Mutating a minibinder against an ArsR/SmtB transcription factor

The starting design is a 93-residue, three-helix minibinder that sits against an ArsR/SmtB family transcription factor from Arcanobacterium.

Target: MSKTNENEEREQCDALAETAALFKALGSPKRLALVSLMTKKAMTVSELAQAANMAQPLASQHLKVLREAGIVTSIREGMSVRYELADHHVAHIVEDALLHTAEPHTHTSGTQPTNN

Starting design: GFAAAYREMNRFVDGVLDFEPDPEESLHDILRELEAKKERREEYGRQLKALREEVAGDEALQEQYNFIETELDYAGDLLPGFIEDARARIAAQ

A model of the two together, with the target as the first chain:
Amino acid sequence: MSKTNENEEREQCDALAETAALFKALGSPKRLALVSLMTKKAMTVSELAQAANMAQPLASQHLKVLREAGIVTSIREGMSVRYELADHHVAHIVEDALLHTAEPHTHTSGTQPTNN
Amino acid sequence: GFAAAYREMNRFVDGVLDFEPDPEESLHDILRELEAKKERREEYGRQLKALREEVAGDEALQEQYNFIETELDYAGDLLPGFIEDARARIAAQ
Repeated sequence: MSKTNENEEREQCDALAETAALFKALGSPKRLALVSLMTKKAMTVSELAQAANMAQPLASQHLKVLREAGIVTSIREGMSVRYELADHHVAHIVEDALLHTAEPHTHTSGTQPTNN
Repeated sequence: GFAAAYREMNRFVDGVLDFEPDPEESLHDILRELEAKKERREEYGRQLKALREEVAGDEALQEQYNFIETELDYAGDLLPGFIEDARARIAAQ
């Protein structure tokens, strides 16, 4: 009984640590921009750099962080590599976060209650 | 040492992953560049194996070793496909 509960608590702690690492990798406006672009289609480094208005070496560096975090995967297409999100869960997380922060009252101070 | 090799190998892998054919460059020059990358990748693979004992007993260096080994393997998996595509485009001219 207690050994089973300890295993479940340890597994949940590991999952929370992995989830925290995911959010740490997403905790860059430049990396969020790249993820948002890839929610629609697989893209090369050059396409991502242009769409995100960043130098290509910087885009490559951010993509390496995202790939190491398991957020993106790469696929060969001809003589190029295209990057895509590893799954749709990351896409939904980022899209929902962007929608949440775009709502006007979420950016106001906590002194303005919304109940009336 | 291992640290310098690790940085050099990472730059090389990034060059493979970021590769895109330059439309101003001839397909034969592109193919030559890809073949050189494939030979360089094989050389890095041998160099990395020779460095295995240098990272023994250091957990942080072993993690870097495993990471770059995986990255070099991935670059090695990509380059034959890049070369095959370049050759096919040359044959279609």

The binder's helix 3 lies along the target's strands and the loop bearing Met79, while its helix 1 reaches the target's helical residues Ser60 and Lys64. All structures and outcomes here come from computation and remain unverified by experiment. Each candidate mutates the parent, the best design so far.

1. If we mutate leucine 17 to tyrosine, aspartate 18 to histidine and leucine 78 to aspartate, do we lose affinity? Leu17 grazes the target, Asp18 hydrogen-bonds to its Ser60, and Leu78 rests on its Arg76 and Val81. Yes, predicted affinity falls sharply, and no reliable pose emerges. Putting a charge into Leu78's nonpolar contact may be costly, though no mutation is isolated.

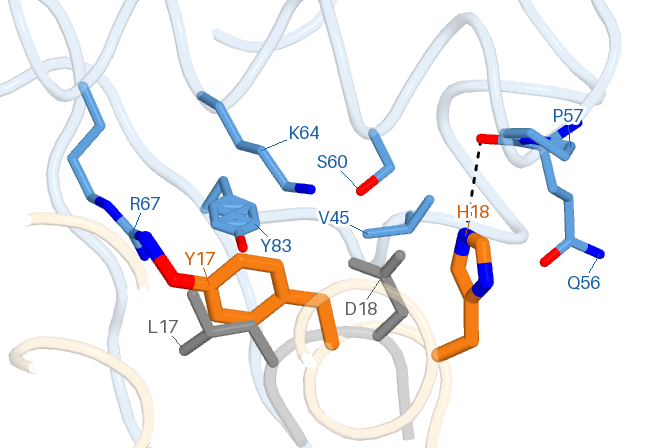
Aspartate 18 to histidine and leucine 17 to tyrosine near target Ser60 and Arg67, with old side chains gray, new ones orange and target residues blue. Dashes in these pictures mark polar contacts in a single prediction; a bond that most other predictions lack is treated as absent in the text.

2. If a variant took aspartate 18 to glutamate, phenylalanine 82 to leucine and aspartate 85 to leucine, would it lose grip? Asp18 bonds to target Ser60, Phe82 covers target Arg76 and Met79 through Val81, and Asp85 touches target Gly78 and Met79. Yes, its modelled grip would loosen. Glu18 and Leu85 keep the old contacts, but Leu82 leaves target Ser80 and Val81, perhaps outweighing gains elsewhere.

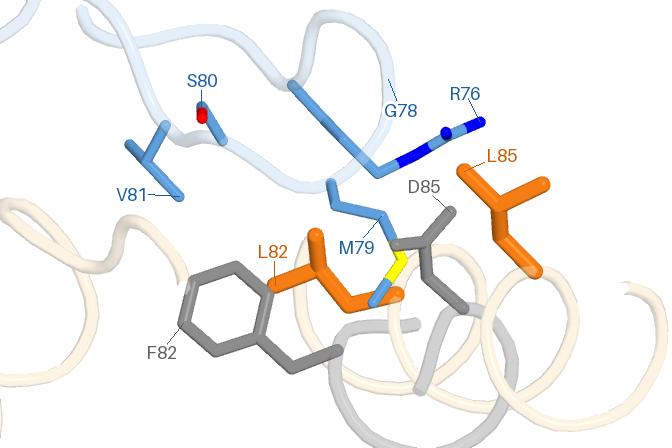
Phenylalanine 82 and aspartate 85 to leucine, beside target Arg76 and Met79.

3. Suppose we change glutamate 20 to alanine, leucine 34 to isoleucine and phenylalanine 82 to isoleucine. What happens to binding? Glu20 hydrogen-bonds to target Thr44, while Leu34 and Phe82 both contact target Met79. It is predicted to weaken. Ala20 cannot make that bond, Ile34 has no lasting contact, and Ile82 covers less of the target. Any of these could contribute.

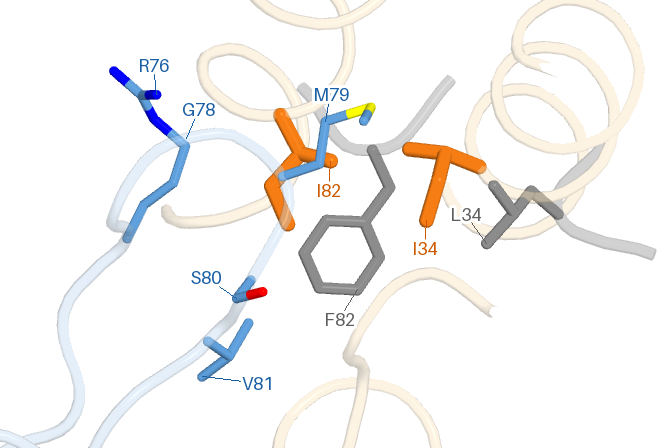
Phenylalanine 82 and leucine 34 to isoleucine, near target Met79 and Val81.

4. Is binding preserved with aspartate 18 to lysine, which replaces the hydrogen-bond partner of target Ser60? No, predicted binding is reduced. Lys18 leans on target Val45, but the bond is gone. A carboxylate can accept a hydrogen bond from serine and lysine's charged amine cannot, which likely explains the loss.

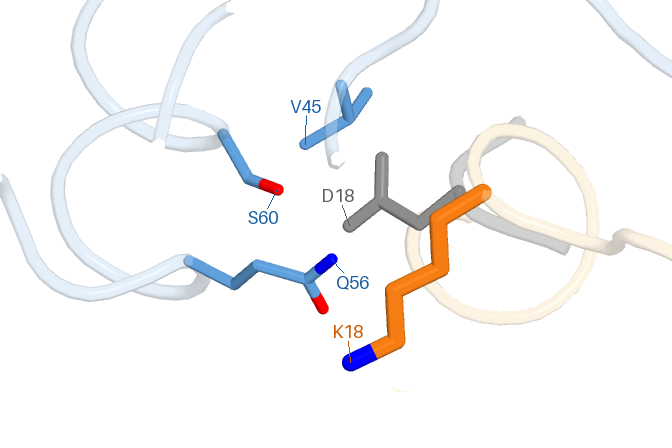
Aspartate 18 to lysine, with target Val45, Gln56 and Ser60.

5. Is binding gained or reduced with glutamate 20 to lysine, glutamate 24 to aspartate and glutamate 71 to aspartate? Glu20 bonds to target Thr44, Glu24 has no stable contact, and Glu71 forms a salt bridge with target Arg67. Reduced, in the model. Asp71 keeps the bridge and adds a contact with target Lys64, so suspicion falls on Lys20, which loses hold of the target.

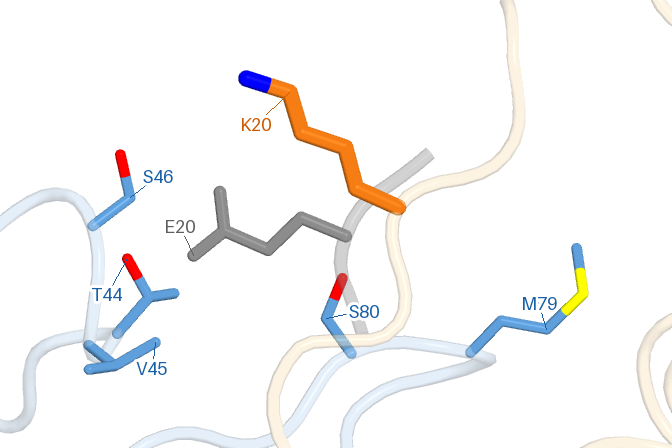
Glutamate 20 to lysine, near target Thr44 and Ser46.

6. If we mutate isoleucine 30 to tryptophan, where the old side chain just brushes target Met79, do we lose affinity? Yes, computed affinity falls. Trp30 does settle against Met79, but the binder's Phe67 leaves target Lys64 as its Tyr74 meets target Arg67. The bulky ring may shift the binder's seating.

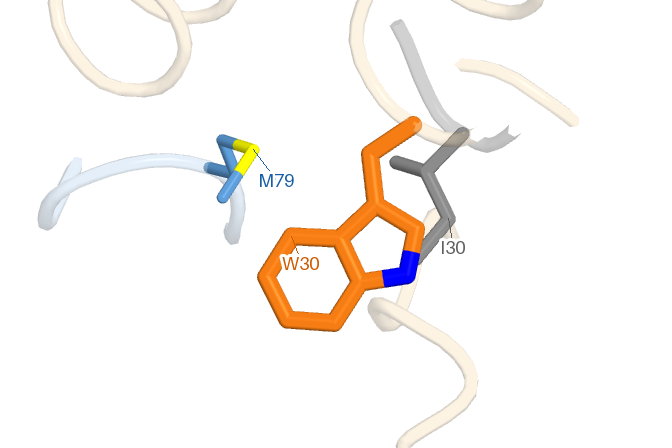
Isoleucine 30 to tryptophan, beside target Met79.

7. If a variant took leucine 17 to phenylalanine, would it lose grip? Leu17 only skims target Arg67, Val81 and Tyr83. No, its predicted grip would tighten, and this candidate becomes the parent. Phe17 lies against Arg67 and Val81. Its broad nonpolar ring probably fills space that leucine leaves open, and aromatic faces generally pair well with arginine.

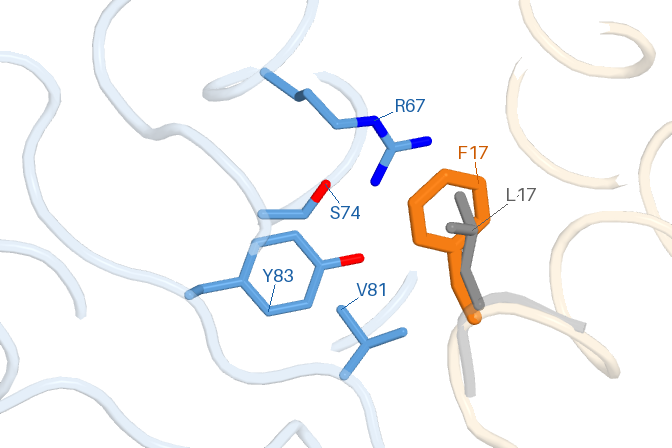
Leucine 17 to phenylalanine, among target Arg67, Val81 and Tyr83.

8. Suppose we change only phenylalanine 82 to leucine, at the site touching target Arg76, Met79, Ser80 and Val81. What happens to binding? It is expected to weaken greatly. Leu82 touches the same residues, and although the binder's Leu34 leaves Met79, its Asp14, Phe19 and Leu27 gain contacts. The contacts do not explain so large a drop.

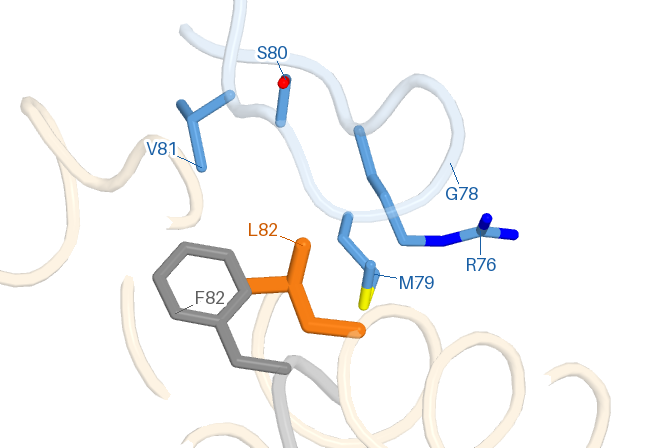
Phenylalanine 82 to leucine, against target Arg76, Met79 and Val81.

9. Is binding preserved with phenylalanine 17 to isoleucine, glycine 81 to leucine and arginine 89 to tryptophan? Phe17 rests on target Arg67 and Val81, Gly81 grazes target Arg76 and Gly78, and Arg89 contacts target Met79. No, predicted binding is greatly reduced, with no trustworthy pose. Losing the ring at 17 or crowding the target loop could be responsible.

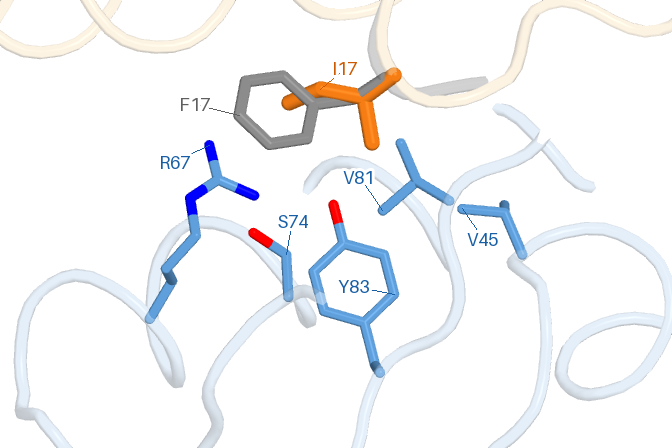
Phenylalanine 17 to isoleucine, overlaid on the parent's pose near target Arg67 and Val81.

10. Is binding gained or reduced with phenylalanine 19 to valine, leucine 34 to alanine and phenylalanine 82 to tyrosine? All three original residues press on target Met79. Much reduced, by prediction, and the binder's placement becomes uncertain. Shrinking two side chains and adding a hydroxyl to the third plausibly spoils the nonpolar pocket around the methionine.

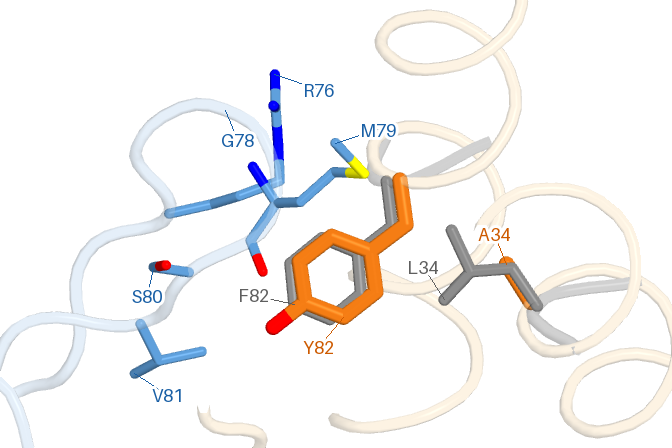
Phenylalanine 82 to tyrosine and leucine 34 to alanine, overlaid on the parent's pose around target Met79.

11. If we mutate aspartate 18 to glutamate, leucine 78 to tyrosine and phenylalanine 82 to alanine, do we lose affinity? Asp18 meets target Val45 and Ser60, while Leu78 and Phe82 share target Arg76 and Val81. Yes, modelled affinity falls steeply. Glu18 adds a hydrogen bond to target Gln56, but Tyr78 keeps only Arg76 and Ala82 only target Met79. Lost packing on Val81 may contribute.

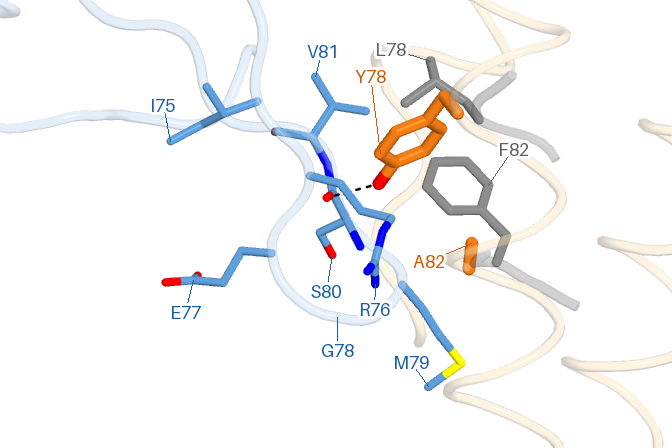
Leucine 78 to tyrosine and phenylalanine 82 to alanine, facing target Arg76, Met79 and Val81.

12. If a variant took glutamate 20 to asparagine, glutamate 71 to glutamine and glycine 81 to valine, would it lose grip? The glutamates engage target Thr44 and Arg67 respectively, and Gly81 skims target Arg76 and Gly78. Yes, its computed grip would loosen drastically, leaving no dependable pose. Neutral Gln71 cannot form a salt bridge and Val81 may crowd the target, but the effects cannot be separated.

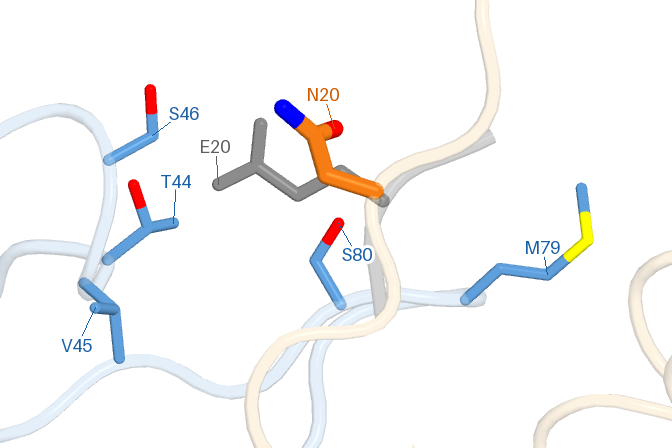
Glutamate 20 to asparagine, overlaid on the parent's pose near target Thr44 and Ser46.

13. Suppose we change phenylalanine 17 to histidine, replacing the ring that lies on target Arg67 and Val81. What happens to binding? It is predicted to weaken. His17 hydrogen-bonds to Arg67 but gives up the packing, suggesting that nonpolar surface is worth more here than a polar link.

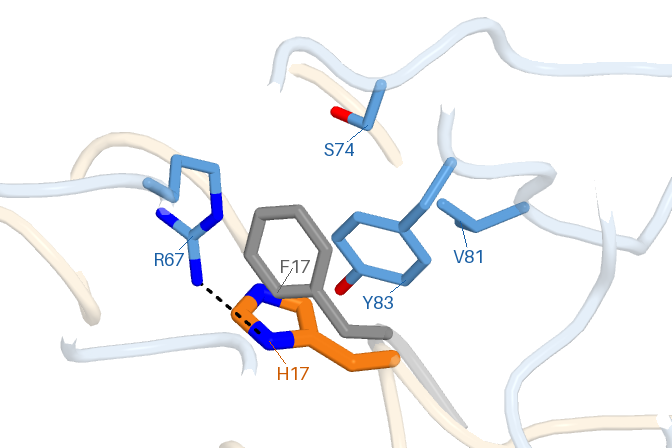
Phenylalanine 17 to histidine, near target Arg67 and Val81.

14. Is binding preserved with tyrosine 74 to histidine, phenylalanine 82 to leucine and aspartate 85 to glutamate? In this parent Tyr74 has no lasting contact, Phe82 covers target Arg76 and Met79 through Val81, and Asp85 touches target Gly78 and Met79. Preserved and improved, the model predicts, making this the new parent. His74 has no firm contact either, Leu82 retains the old ones, and the longer Glu85 adds a salt bridge to Arg76. Since Leu82 alone fares badly, its companions presumably compensate, perhaps through that bridge.

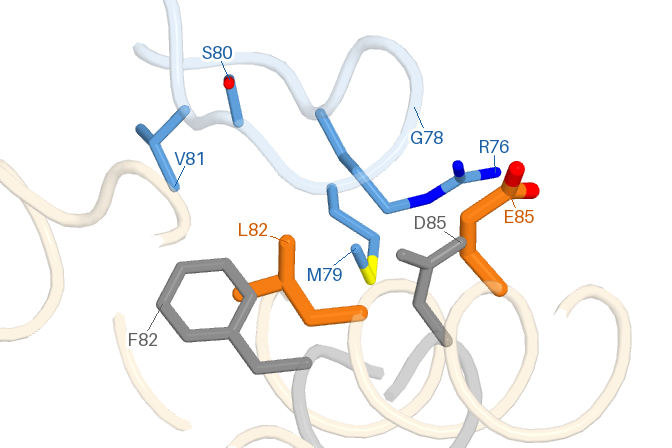
Phenylalanine 82 to leucine and aspartate 85 to glutamate, beside target Arg76 and Met79.

15. Is binding gained or reduced with proline 21 to arginine, isoleucine 30 to lysine and arginine 89 to leucine? All three now contact target Met79, and Pro21 also meets target Ser80. Neither; predicted binding is about the same, so the parent stays. Arg21 adds backbone hydrogen bonds with both residues, and each replacement still touches Met79, probably because even arginine and lysine have nonpolar stems.

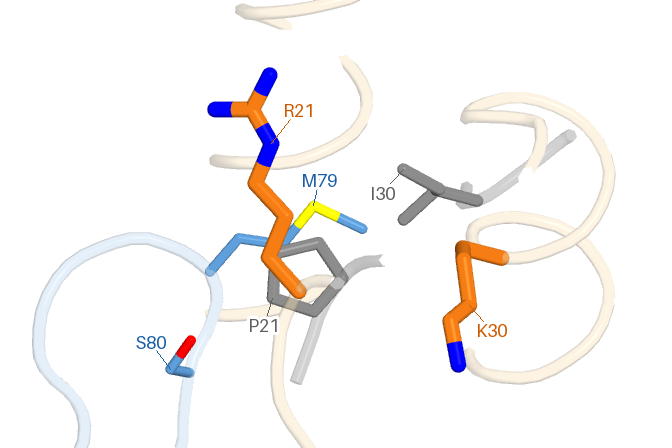
Proline 21 to arginine and isoleucine 30 to lysine, beside target Met79 and Ser80.

16. If we mutate lysine 38 to glutamine, a helix 2 position without stable target contact, do we lose affinity? No, computed affinity is roughly kept, and the parent remains. The binder's Ile30 slips off target Met79, but Gln38 itself stays clear of the interface, which likely explains the indifference.

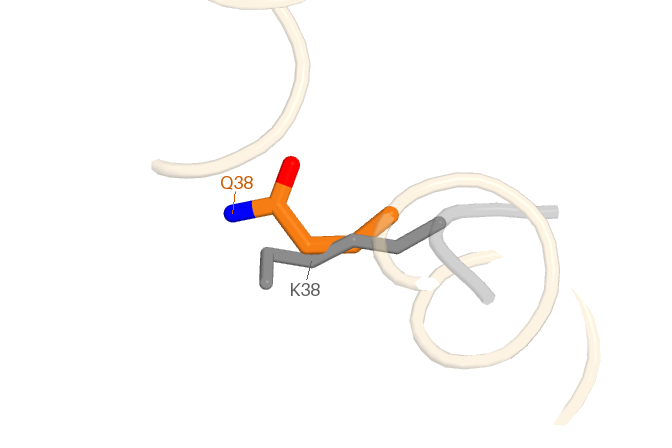
Lysine 38 to glutamine, with no target residue near enough to draw.

17. If a variant took asparagine 10 to serine, alanine 36 to arginine and threonine 70 to arginine, would it lose grip? Only Asn10 engages the target, hydrogen-bonding to its Lys64. No, its modelled grip would tighten, and this candidate becomes the parent. Ser10 keeps the bond and neither arginine makes a lasting contact, so the contacts leave the gain unexplained.

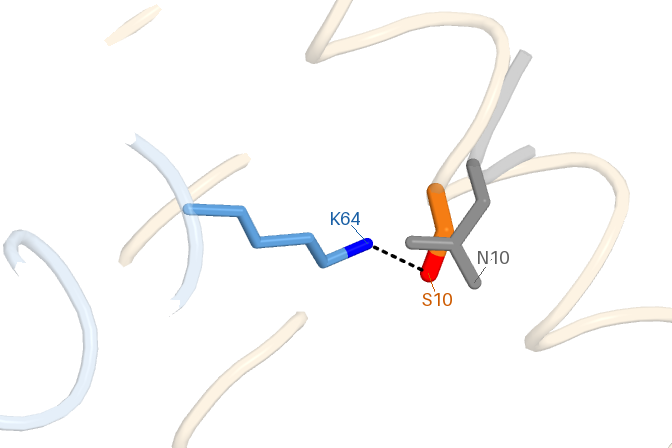
Asparagine 10 to serine, beside target Lys64.

18. Suppose we change glutamate 20 to tryptophan, isoleucine 30 to serine and arginine 70 to lysine. What happens to binding? Glu20 now hydrogen-bonds to target Thr44 and Ser46, Ile30 rests on target Met79, and Arg70 has no firm contact. It is expected to weaken severely. Trp20 and Ser30 merely graze the target, and Lys70 adds no contact. Losing both the polar anchor and some Met79 packing is the likely cause.

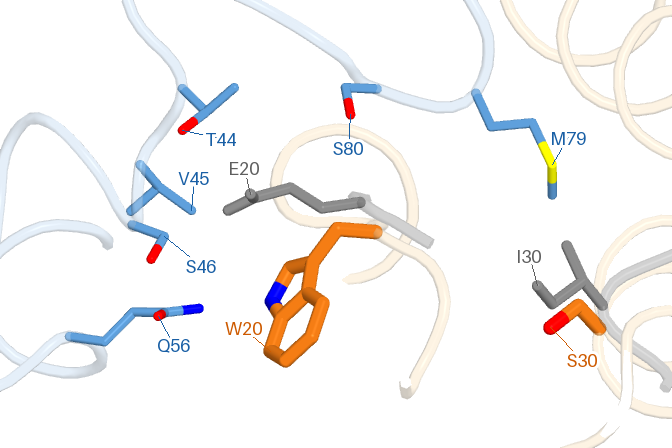
Glutamate 20 to tryptophan and isoleucine 30 to serine, near target Thr44, Ser46 and Met79.

The best design is candidate 17, which also carries the mutations of candidates 7 and 14. It has a confidently modelled interface and is predicted to bind far better than the start.

Final design: GFAAAYREMSRFVDGVFDFEPDPEESLHDILRELERKKERREEYGRQLKALREEVAGDEALQEQYNFIERELDHAGDLLPGLIEEARARIAAQ

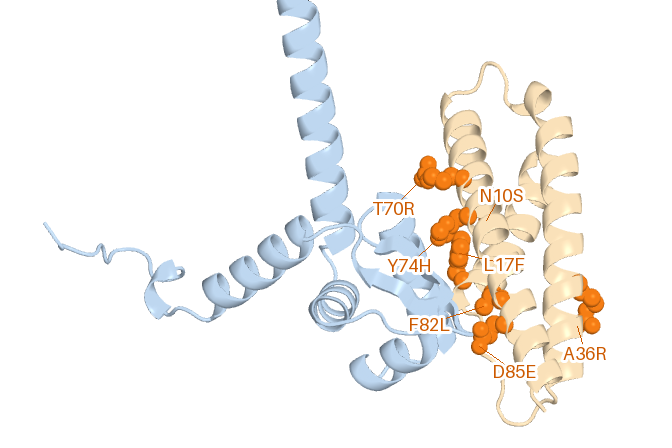
The final complex, with the target pale blue, the binder pale orange and side chains that differ from the start as orange spheres.

What does this target want? The predictions favor nonpolar packing around its Met79 and Val81, supplied by the binder's Pro21, Leu27, Ile30, Leu78 and Leu82, plus phenylalanine at binder position 17 against its Arg67. Leu82 is favored only alongside His74 and Glu85. In the final model, His74 hydrogen-bonds to target Ser74, while Glu85 lies on the target loop without its earlier salt bridge.

Around this core, the predictions favor acidic binder residues: Asp18 for target Ser60, Glu20 for target Thr44 and Ser46, and Asp14 and Glu71 for target Arg67. They argue against lysine at binder position 18, histidine at 17 and tryptophan at 30. Replacing the binder's Glu20, Leu78 or Gly81 also looks risky, though that evidence comes only from combined mutations.